# Side-chain swaps in a minibinder for a P27 family phage terminase small subunit

Target, P27 family phage terminase small subunit from Eubacteriales (possibly a single domain): MIMKKAAWKKKIKNDCVQAGTYAEWCDSIIDTLAAILEKRDAAETQYIQLKSLPIIIHTNKAGAANPTKNPALVMWNDLNTSALAYWRDLGLTPSAFRKLTGDAPKKERISGLAAALKSLES

Starting binder: SEDEVVATLDGRPITRRELREMPAFSSFAEGMSEFSLRSMLEQGKLSQAEFEEMRAFVLAYRQ

This is the structural model for those sequences.
Amino acid sequence: MIMKKAAWKKKIKNDCVQAGTYAEWCDSIIDTLAAILEKRDAAETQYIQLKSLPIIIHTNKAGAANPTKNPALVMWNDLNTSALAYWRDLGLTPSAFRKLTGDAPKKERISGLAAALKSLES
Amino acid sequence: SEDEVVATLDGRPITRRELREMPAFSSFAEGMSEFSLRSMLEQGKLSQAEFEEMRAFVLAYRQ
Repeated sequence: MIMKKAAWKKKIKNDCVQAGTYAEWCDSIIDTLAAILEKRDAAETQYIQLKSLPIIIHTNKAGAANPTKNPALVMWNDLNTSALAYWRDLGLTPSAFRKLTGDAPKKERISGLAAALKSLES
Repeated sequence: SEDEVVATLDGRPITRRELREMPAFSSFAEGMSEFSLRSMLEQGKLSQAEFEEMRAFVLAYRQ
């Protein structure tokens, strides 16, 4: 069983660096997202073990059927929903990237960089 | 084709080649499922426009 959390962390951090949004405050968010995705992948494995059936039917001895949502699919889907929120927080979805790079953080970030560059112009 | 427009970003059309060359979205595009995006749309957690944009990134990356 290969460690998937560490692989996810590396991929997510690379994305943040490539987006130009990486900062130290991102590290805890990156770690949490990687953990969510590792758990999401485990839920997918269990879904496959349950024959990838979205509905599980339990039939008792009297022949009564009790259709229920496959709990592995429910968990997998819930974890994907949670993961999306963290991808958004990191600016790693198309709309979140536009929001973070187009408005407030870009202005402040550029000002800090411009100030640093001007201090080197002597 | 790699020159086919498959998504938009900030109103600009994005070809499949350009999408593959945007590593900033690699984890999202590789990790997210169209099934879950559709589920979120049906639950009202995504607008139709957001859904279509995210779906385009997910599908293009996997092809």

All structures and effects on binding here were computed, not measured.

## L46Y

Against the starting design, L46Y was predicted to leave a poorer binder. The loop residue L46 had only grazed target L84 and R88. With tyrosine the binder could not be placed reliably, perhaps because the ring lacked room.

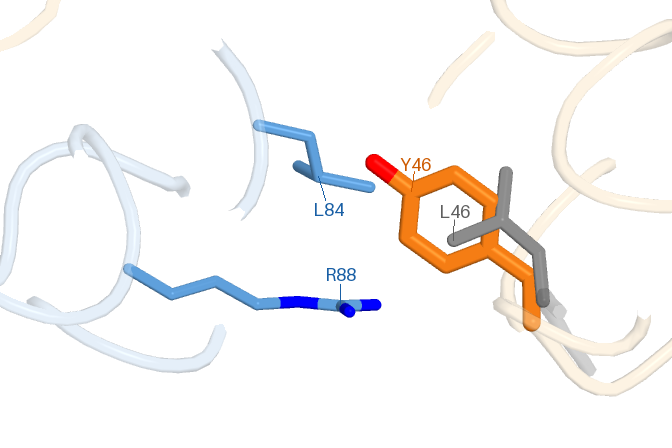
L46Y near target L84 and R88, with the old side chain gray, the new one orange and target residues blue. In every panel, a dashed line is a polar contact in that particular model; only those that persist from model to model count as bonds in the text.

## S27M

With S27M, the modelled complex was less stable. In helix 2, S27 had hydrogen-bonded to target D15 and W87. Methionine lay against target W8, K11, I12 and D15 but lost those bonds, suggesting that greasy contact could not replace them.

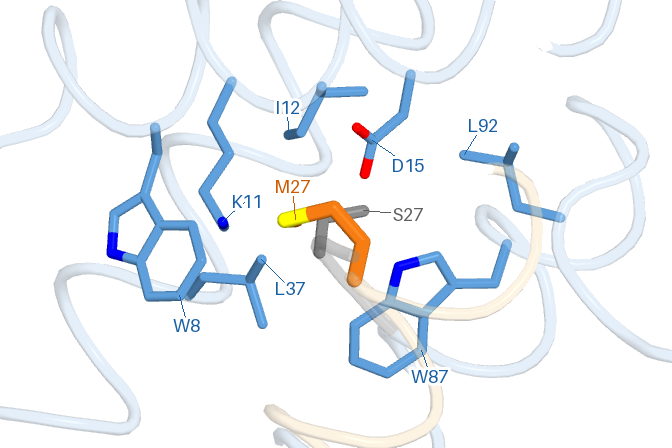
S27M among target W8, K11, I12, D15 and W87.

## M54R

The predicted verdict on M54R was a severely impaired binder. M54, in helix 4, had rested on target L84 and T93, and the variant had no dependable pose. A positive charge probably suited this partly nonpolar patch beside target R88 poorly.

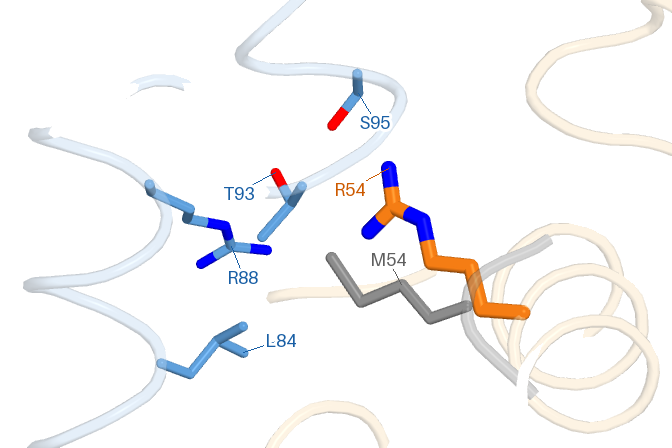
M54R laid onto the earlier pose, near target L84, R88 and T93.

## F25K+S33I+L46I

F25K+S33I+L46I was predicted to make a far poorer binder. Loop residue F25 had covered target L92, T93, P94 and F97, while S33 had touched target W76. No reliable pose emerged. Replacing the ring with a charge was a plausible cause, though untested alone.

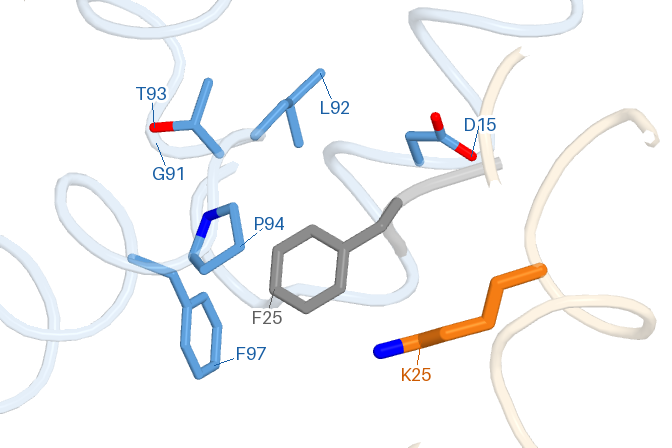
F25K laid onto the earlier pose, near target L92, T93, P94 and F97.

## S27N

Once the binder acquired S27N, the computed complex was less stable. Asparagine kept the backbone hydrogen bond to target D15 and a bond to target W87, but lost the side-chain bond to D15 and the fit against target K11 and I12. Polarity alone seemed insufficient here.

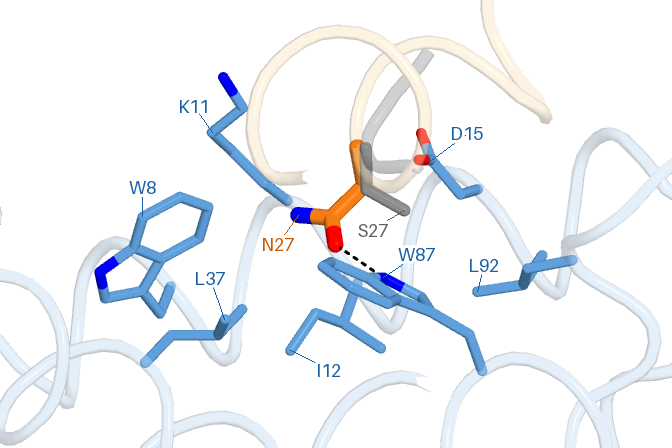
S27N beside target K11, I12, D15 and W87.

## A24P+S36E+Q43I

For A24P+S36E+Q43I, the predicted verdict was an improved binder. In helix 3, E36 gave up serine's hydrogen bonds to target N77 and N80 and leaned on target W76, close to the like-charged target E44. I43 settled against target N77, which glutamine had only brushed.

P24 touched the target less than alanine had, but may have stiffened its loop. Elsewhere, binder E18 gained a salt bridge to target R98. No single swap could be credited, and all three were carried forward.

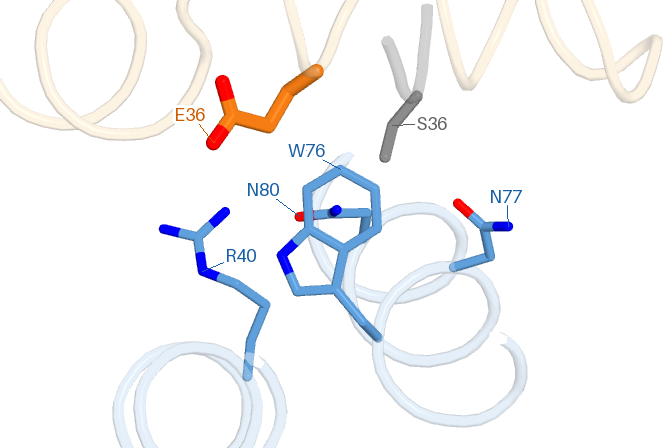
S36E near target R40, W76, N77 and N80.

## M22Y

Against the best design so far, M22Y was predicted to weaken binding. Loop residue M22 had contacted target P94, F97 and R98, whereas tyrosine met target L113 and A114. Binder E18 also lost its salt bridge, though these changes did not establish the cause.

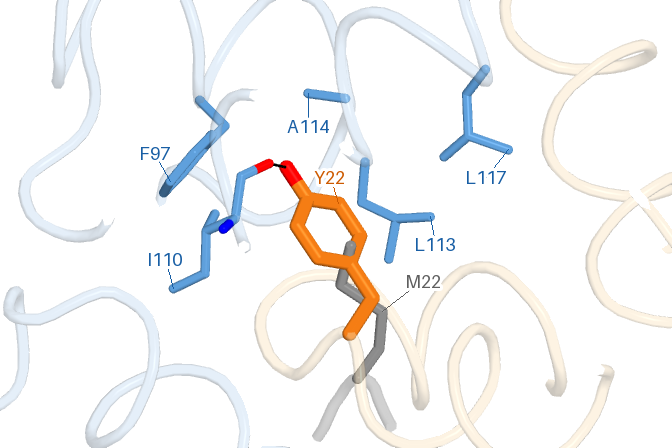
M22Y with the old binder laid onto the new pose, near target F97, L113 and A114.

## F25I+G31L+M40Q

With F25I+G31L+M40Q, the complex was expected to be much less stable. The swaps removed the F25 ring, enlarged a glycine whose backbone bonded to target R40, and replaced a methionine lying on target N77 and N80. The pose became uncertain, and any of them could have been responsible.

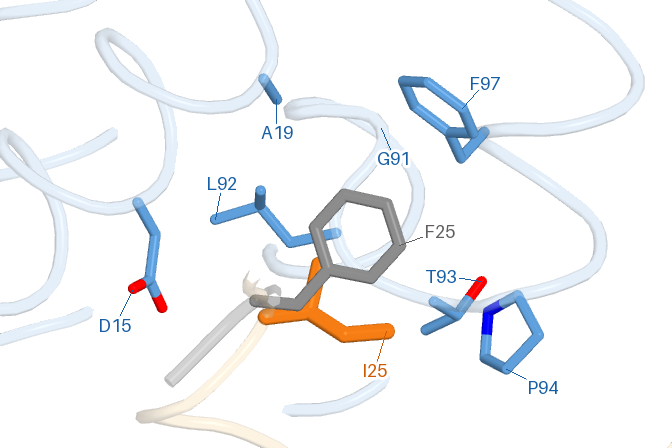
F25I near target L92, T93, P94 and F97.

## S27E+G31Q+E50W

The computed verdict on S27E+G31Q+E50W was a severely impaired binder. No trustworthy pose was found. Glutamate at 27 would have faced the negative target D15, glutamine added bulk at 31, and tryptophan could not keep the salt bridge from binder E50 to target R88.

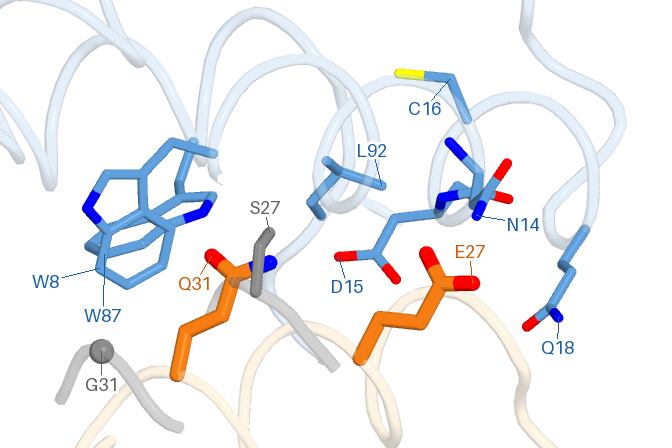
S27E+G31Q laid onto the earlier pose, near target W8, D15 and W87.

## F57Y

F57Y was predicted to give a better binder than the best design so far, and was kept. Both rings sat against target P94 from helix 4. Binder F25 gained contact with target D15 and A19 while leaving T93. The new hydroxyl had no evident partner, so the benefit may have been indirect.

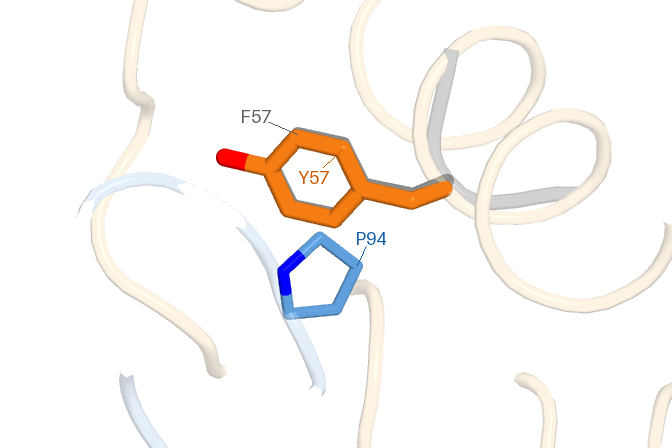
F57Y beside target P94.

## F35E+K45R+S47T

With F35E+K45R+S47T, the modelled complex was far less stable. In helix 3, glutamate lost the contact F35 had made with target W76. R45 touched target T81 as lysine had, and position 47 made no lasting contact. A new salt bridge from binder E36 to target R40 apparently did not compensate.

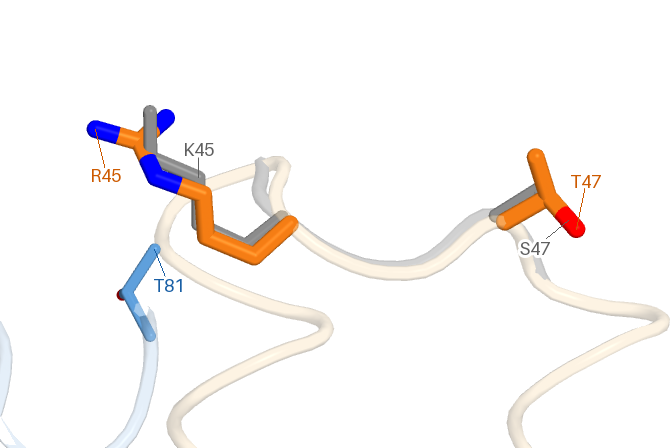
K45R+S47T, shown with target T81.

## F28W

The predicted verdict on F28W was a greatly impaired binder. In helix 2, tryptophan kept phenylalanine's contacts with target W87, T93 and P94 and added a hydrogen bond to the backbone of target L92. However, the pose shifted, and binder R12 and E18 lost salt bridges to target D103 and R98. The larger ring probably did not fit in the original orientation.

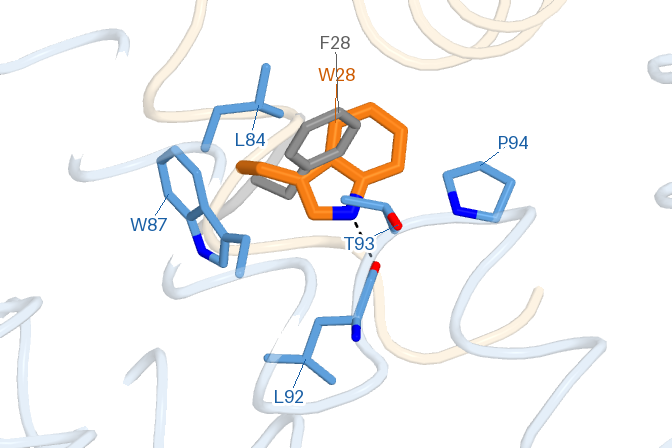
F28W among target W87, L92, T93 and P94.

## F35E

Against the best design so far, F35E alone was predicted to leave a far poorer binder. Position 35 again lost target W76, and the salt bridges from binder R12 and E18 disappeared, although binder E36 paired with target R40. Aromatic contact with W76 appeared valuable in this background.

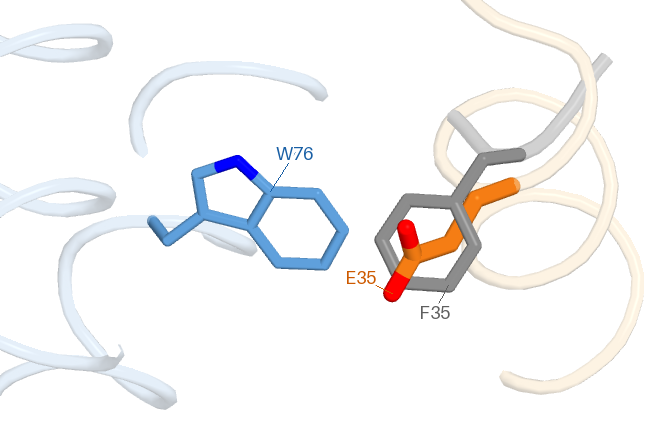
F35E beside target W76.

## F25L+M40R+K45Y

Given F25L+M40R+K45Y, the complex was expected to be much less stable. L25 kept target L92 and reached T93 and P94, but lost D15, A19 and F97. R40 of the binder hydrogen-bonded to target N77 and T81, and Y45 to target R88. These bonds seemingly failed to offset the losses, which included the R12 and E18 salt bridges.

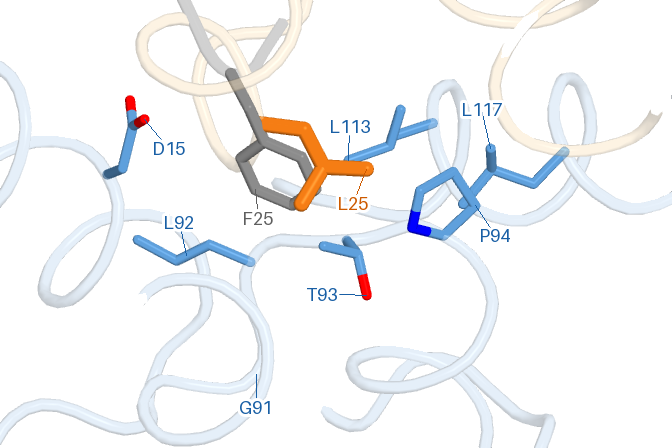
F25L near target D15, L92, T93 and P94.

## E18D+E36K+L46I

For E18D+E36K+L46I, the computed verdict was an impaired binder. In helix 1, the shorter D18 lost the salt bridge to target R98. K36 paired with target E44 but approached the positive target R40, exchanging one repulsion for another. I46 loosened the contact with target L84. The individual costs could not be separated.

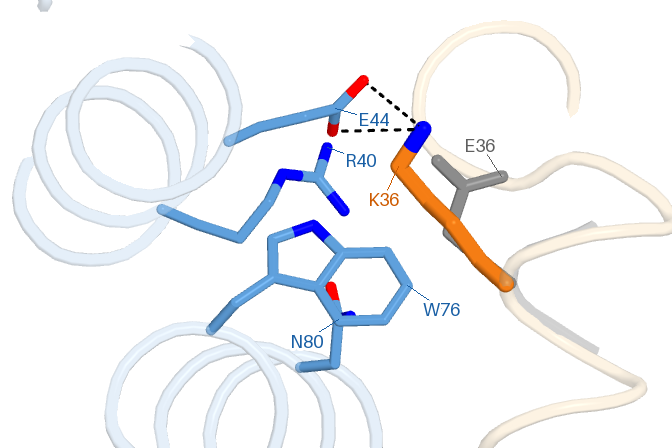
E36K among target R40, E44, W76 and N80.

## M22L+P23L+L46M

M22L+P23L+L46M was predicted to leave binding about unchanged, and was not kept. The pose shifted: L22 left target P94 for L113, and L23 met target L113 and L117 while its backbone bonded to target Q18. M46 stayed on target L84. The new contacts may have balanced the loss of the R12 and E18 salt bridges.

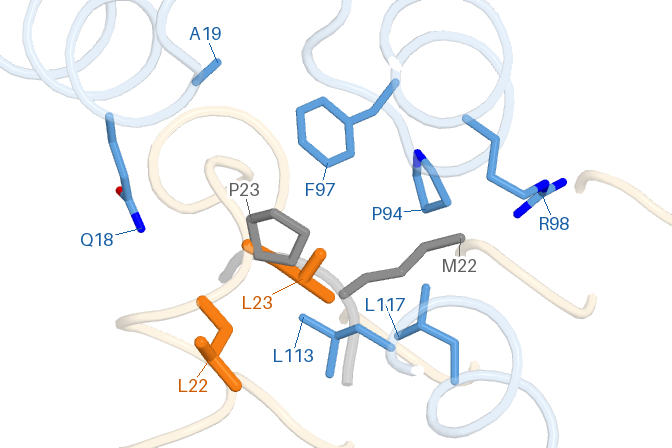
M22L+P23L near target Q18, P94, L113 and L117.

## G31A

With G31A, the modelled complex was far less stable. At the end of helix 2, alanine kept the backbone bond to target R40 and touched target W8 and W87, but the pose moved and the R12 and E18 salt bridges broke. Even a methyl group seemed too much here, consistent with the leucine and glutamine variants.

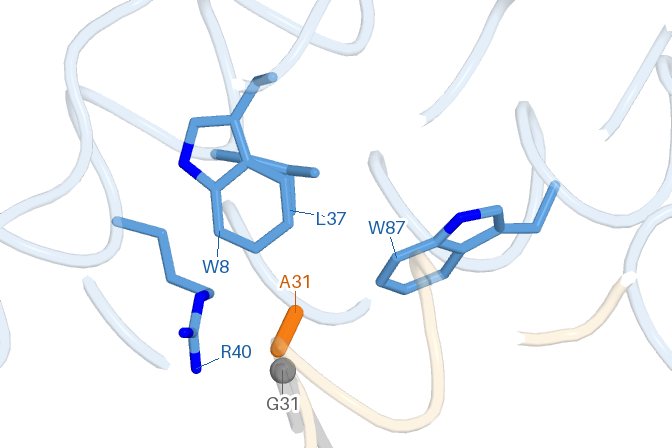
G31A among target W8, R40 and W87.

## P24A+E36T+K45L+Y57F

The predicted verdict on P24A+E36T+K45L+Y57F was a severely impaired binder. T36 still touched target W76, and L45 added contact with target L84. However, binder S39 lost its hydrogen bond to target N77, and binder F25 withdrew from target D15 and A19. Undoing the earlier swaps at 24 and 57 may have contributed.

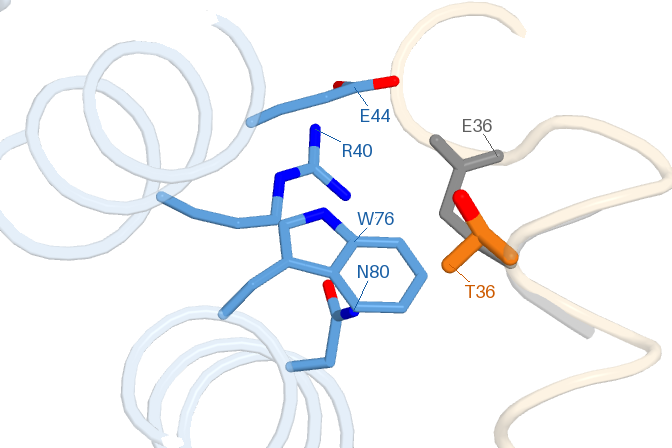
E36T near target R40, E44, W76 and N80.

## F35E+K45R+F51Y+L59E

Against the best design so far, F35E+K45R+F51Y+L59E was predicted to give a better binder, and all four swaps were kept. E35 left target W76 and lay near the like-charged target E44, R45 stayed on target T81, and binder E36 bridged to target R40. Y51 and E59, in helix 4, made no lasting target contact.

F35E had fared very poorly both alone and with K45R+S47T, so F51Y, L59E or both may have changed its effect. The contacts did not explain how.

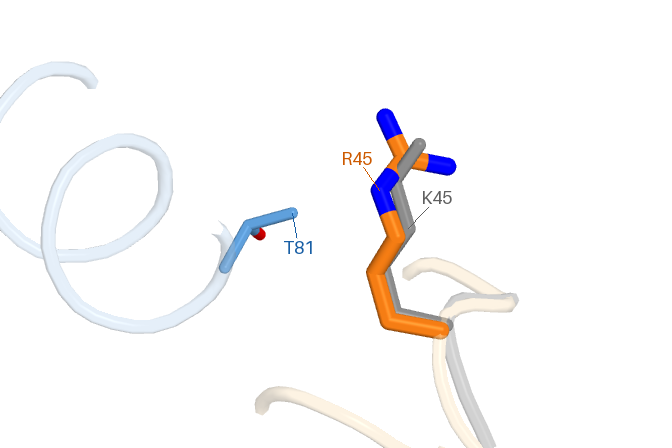
K45R beside target T81.

## The resulting design

The best design overall carried A24P+F35E+S36E+Q43I+K45R+F51Y+F57Y+L59E. It was predicted to bind far better than the start, with a confidently modelled interface.

Final binder: SEDEVVATLDGRPITRRELREMPPFSSFAEGMSEEELRSMLEIGRLSQAEYEEMRAYVEAYRQ

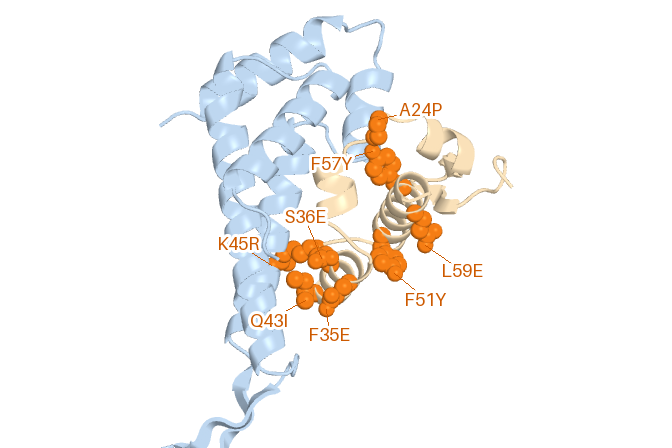
The final complex, with the target pale blue, the binder pale orange and side chains that differ from the start as orange spheres.

## What the target wants

The predictions favored a closely fitted nonpolar core over target L84, W87, L92, T93, P94 and F97. On the binder, that meant phenylalanine at 28, methionine at 54, tyrosine at 57 and probably phenylalanine at 25, which was never changed alone. They also favored serine at 27, bonding to target D15 and W87, and glycine at 31, with its backbone bonded to target R40.

Around this core, binder glutamates 18, 30, 36, 50 and 53 paired with target R98, K11, R40, R88 and R98 respectively, though none was tested singly. Binder helix 3 covered target W76, N77 and N80.

The predictions disfavored extra bulk at binder positions 27, 28 and 31, tyrosine at 22 or 46, arginine at 54, and glutamate at 35 without its final companions. Added contacts often accompanied weaker predicted binding, so each swap was best judged by the whole interface it left.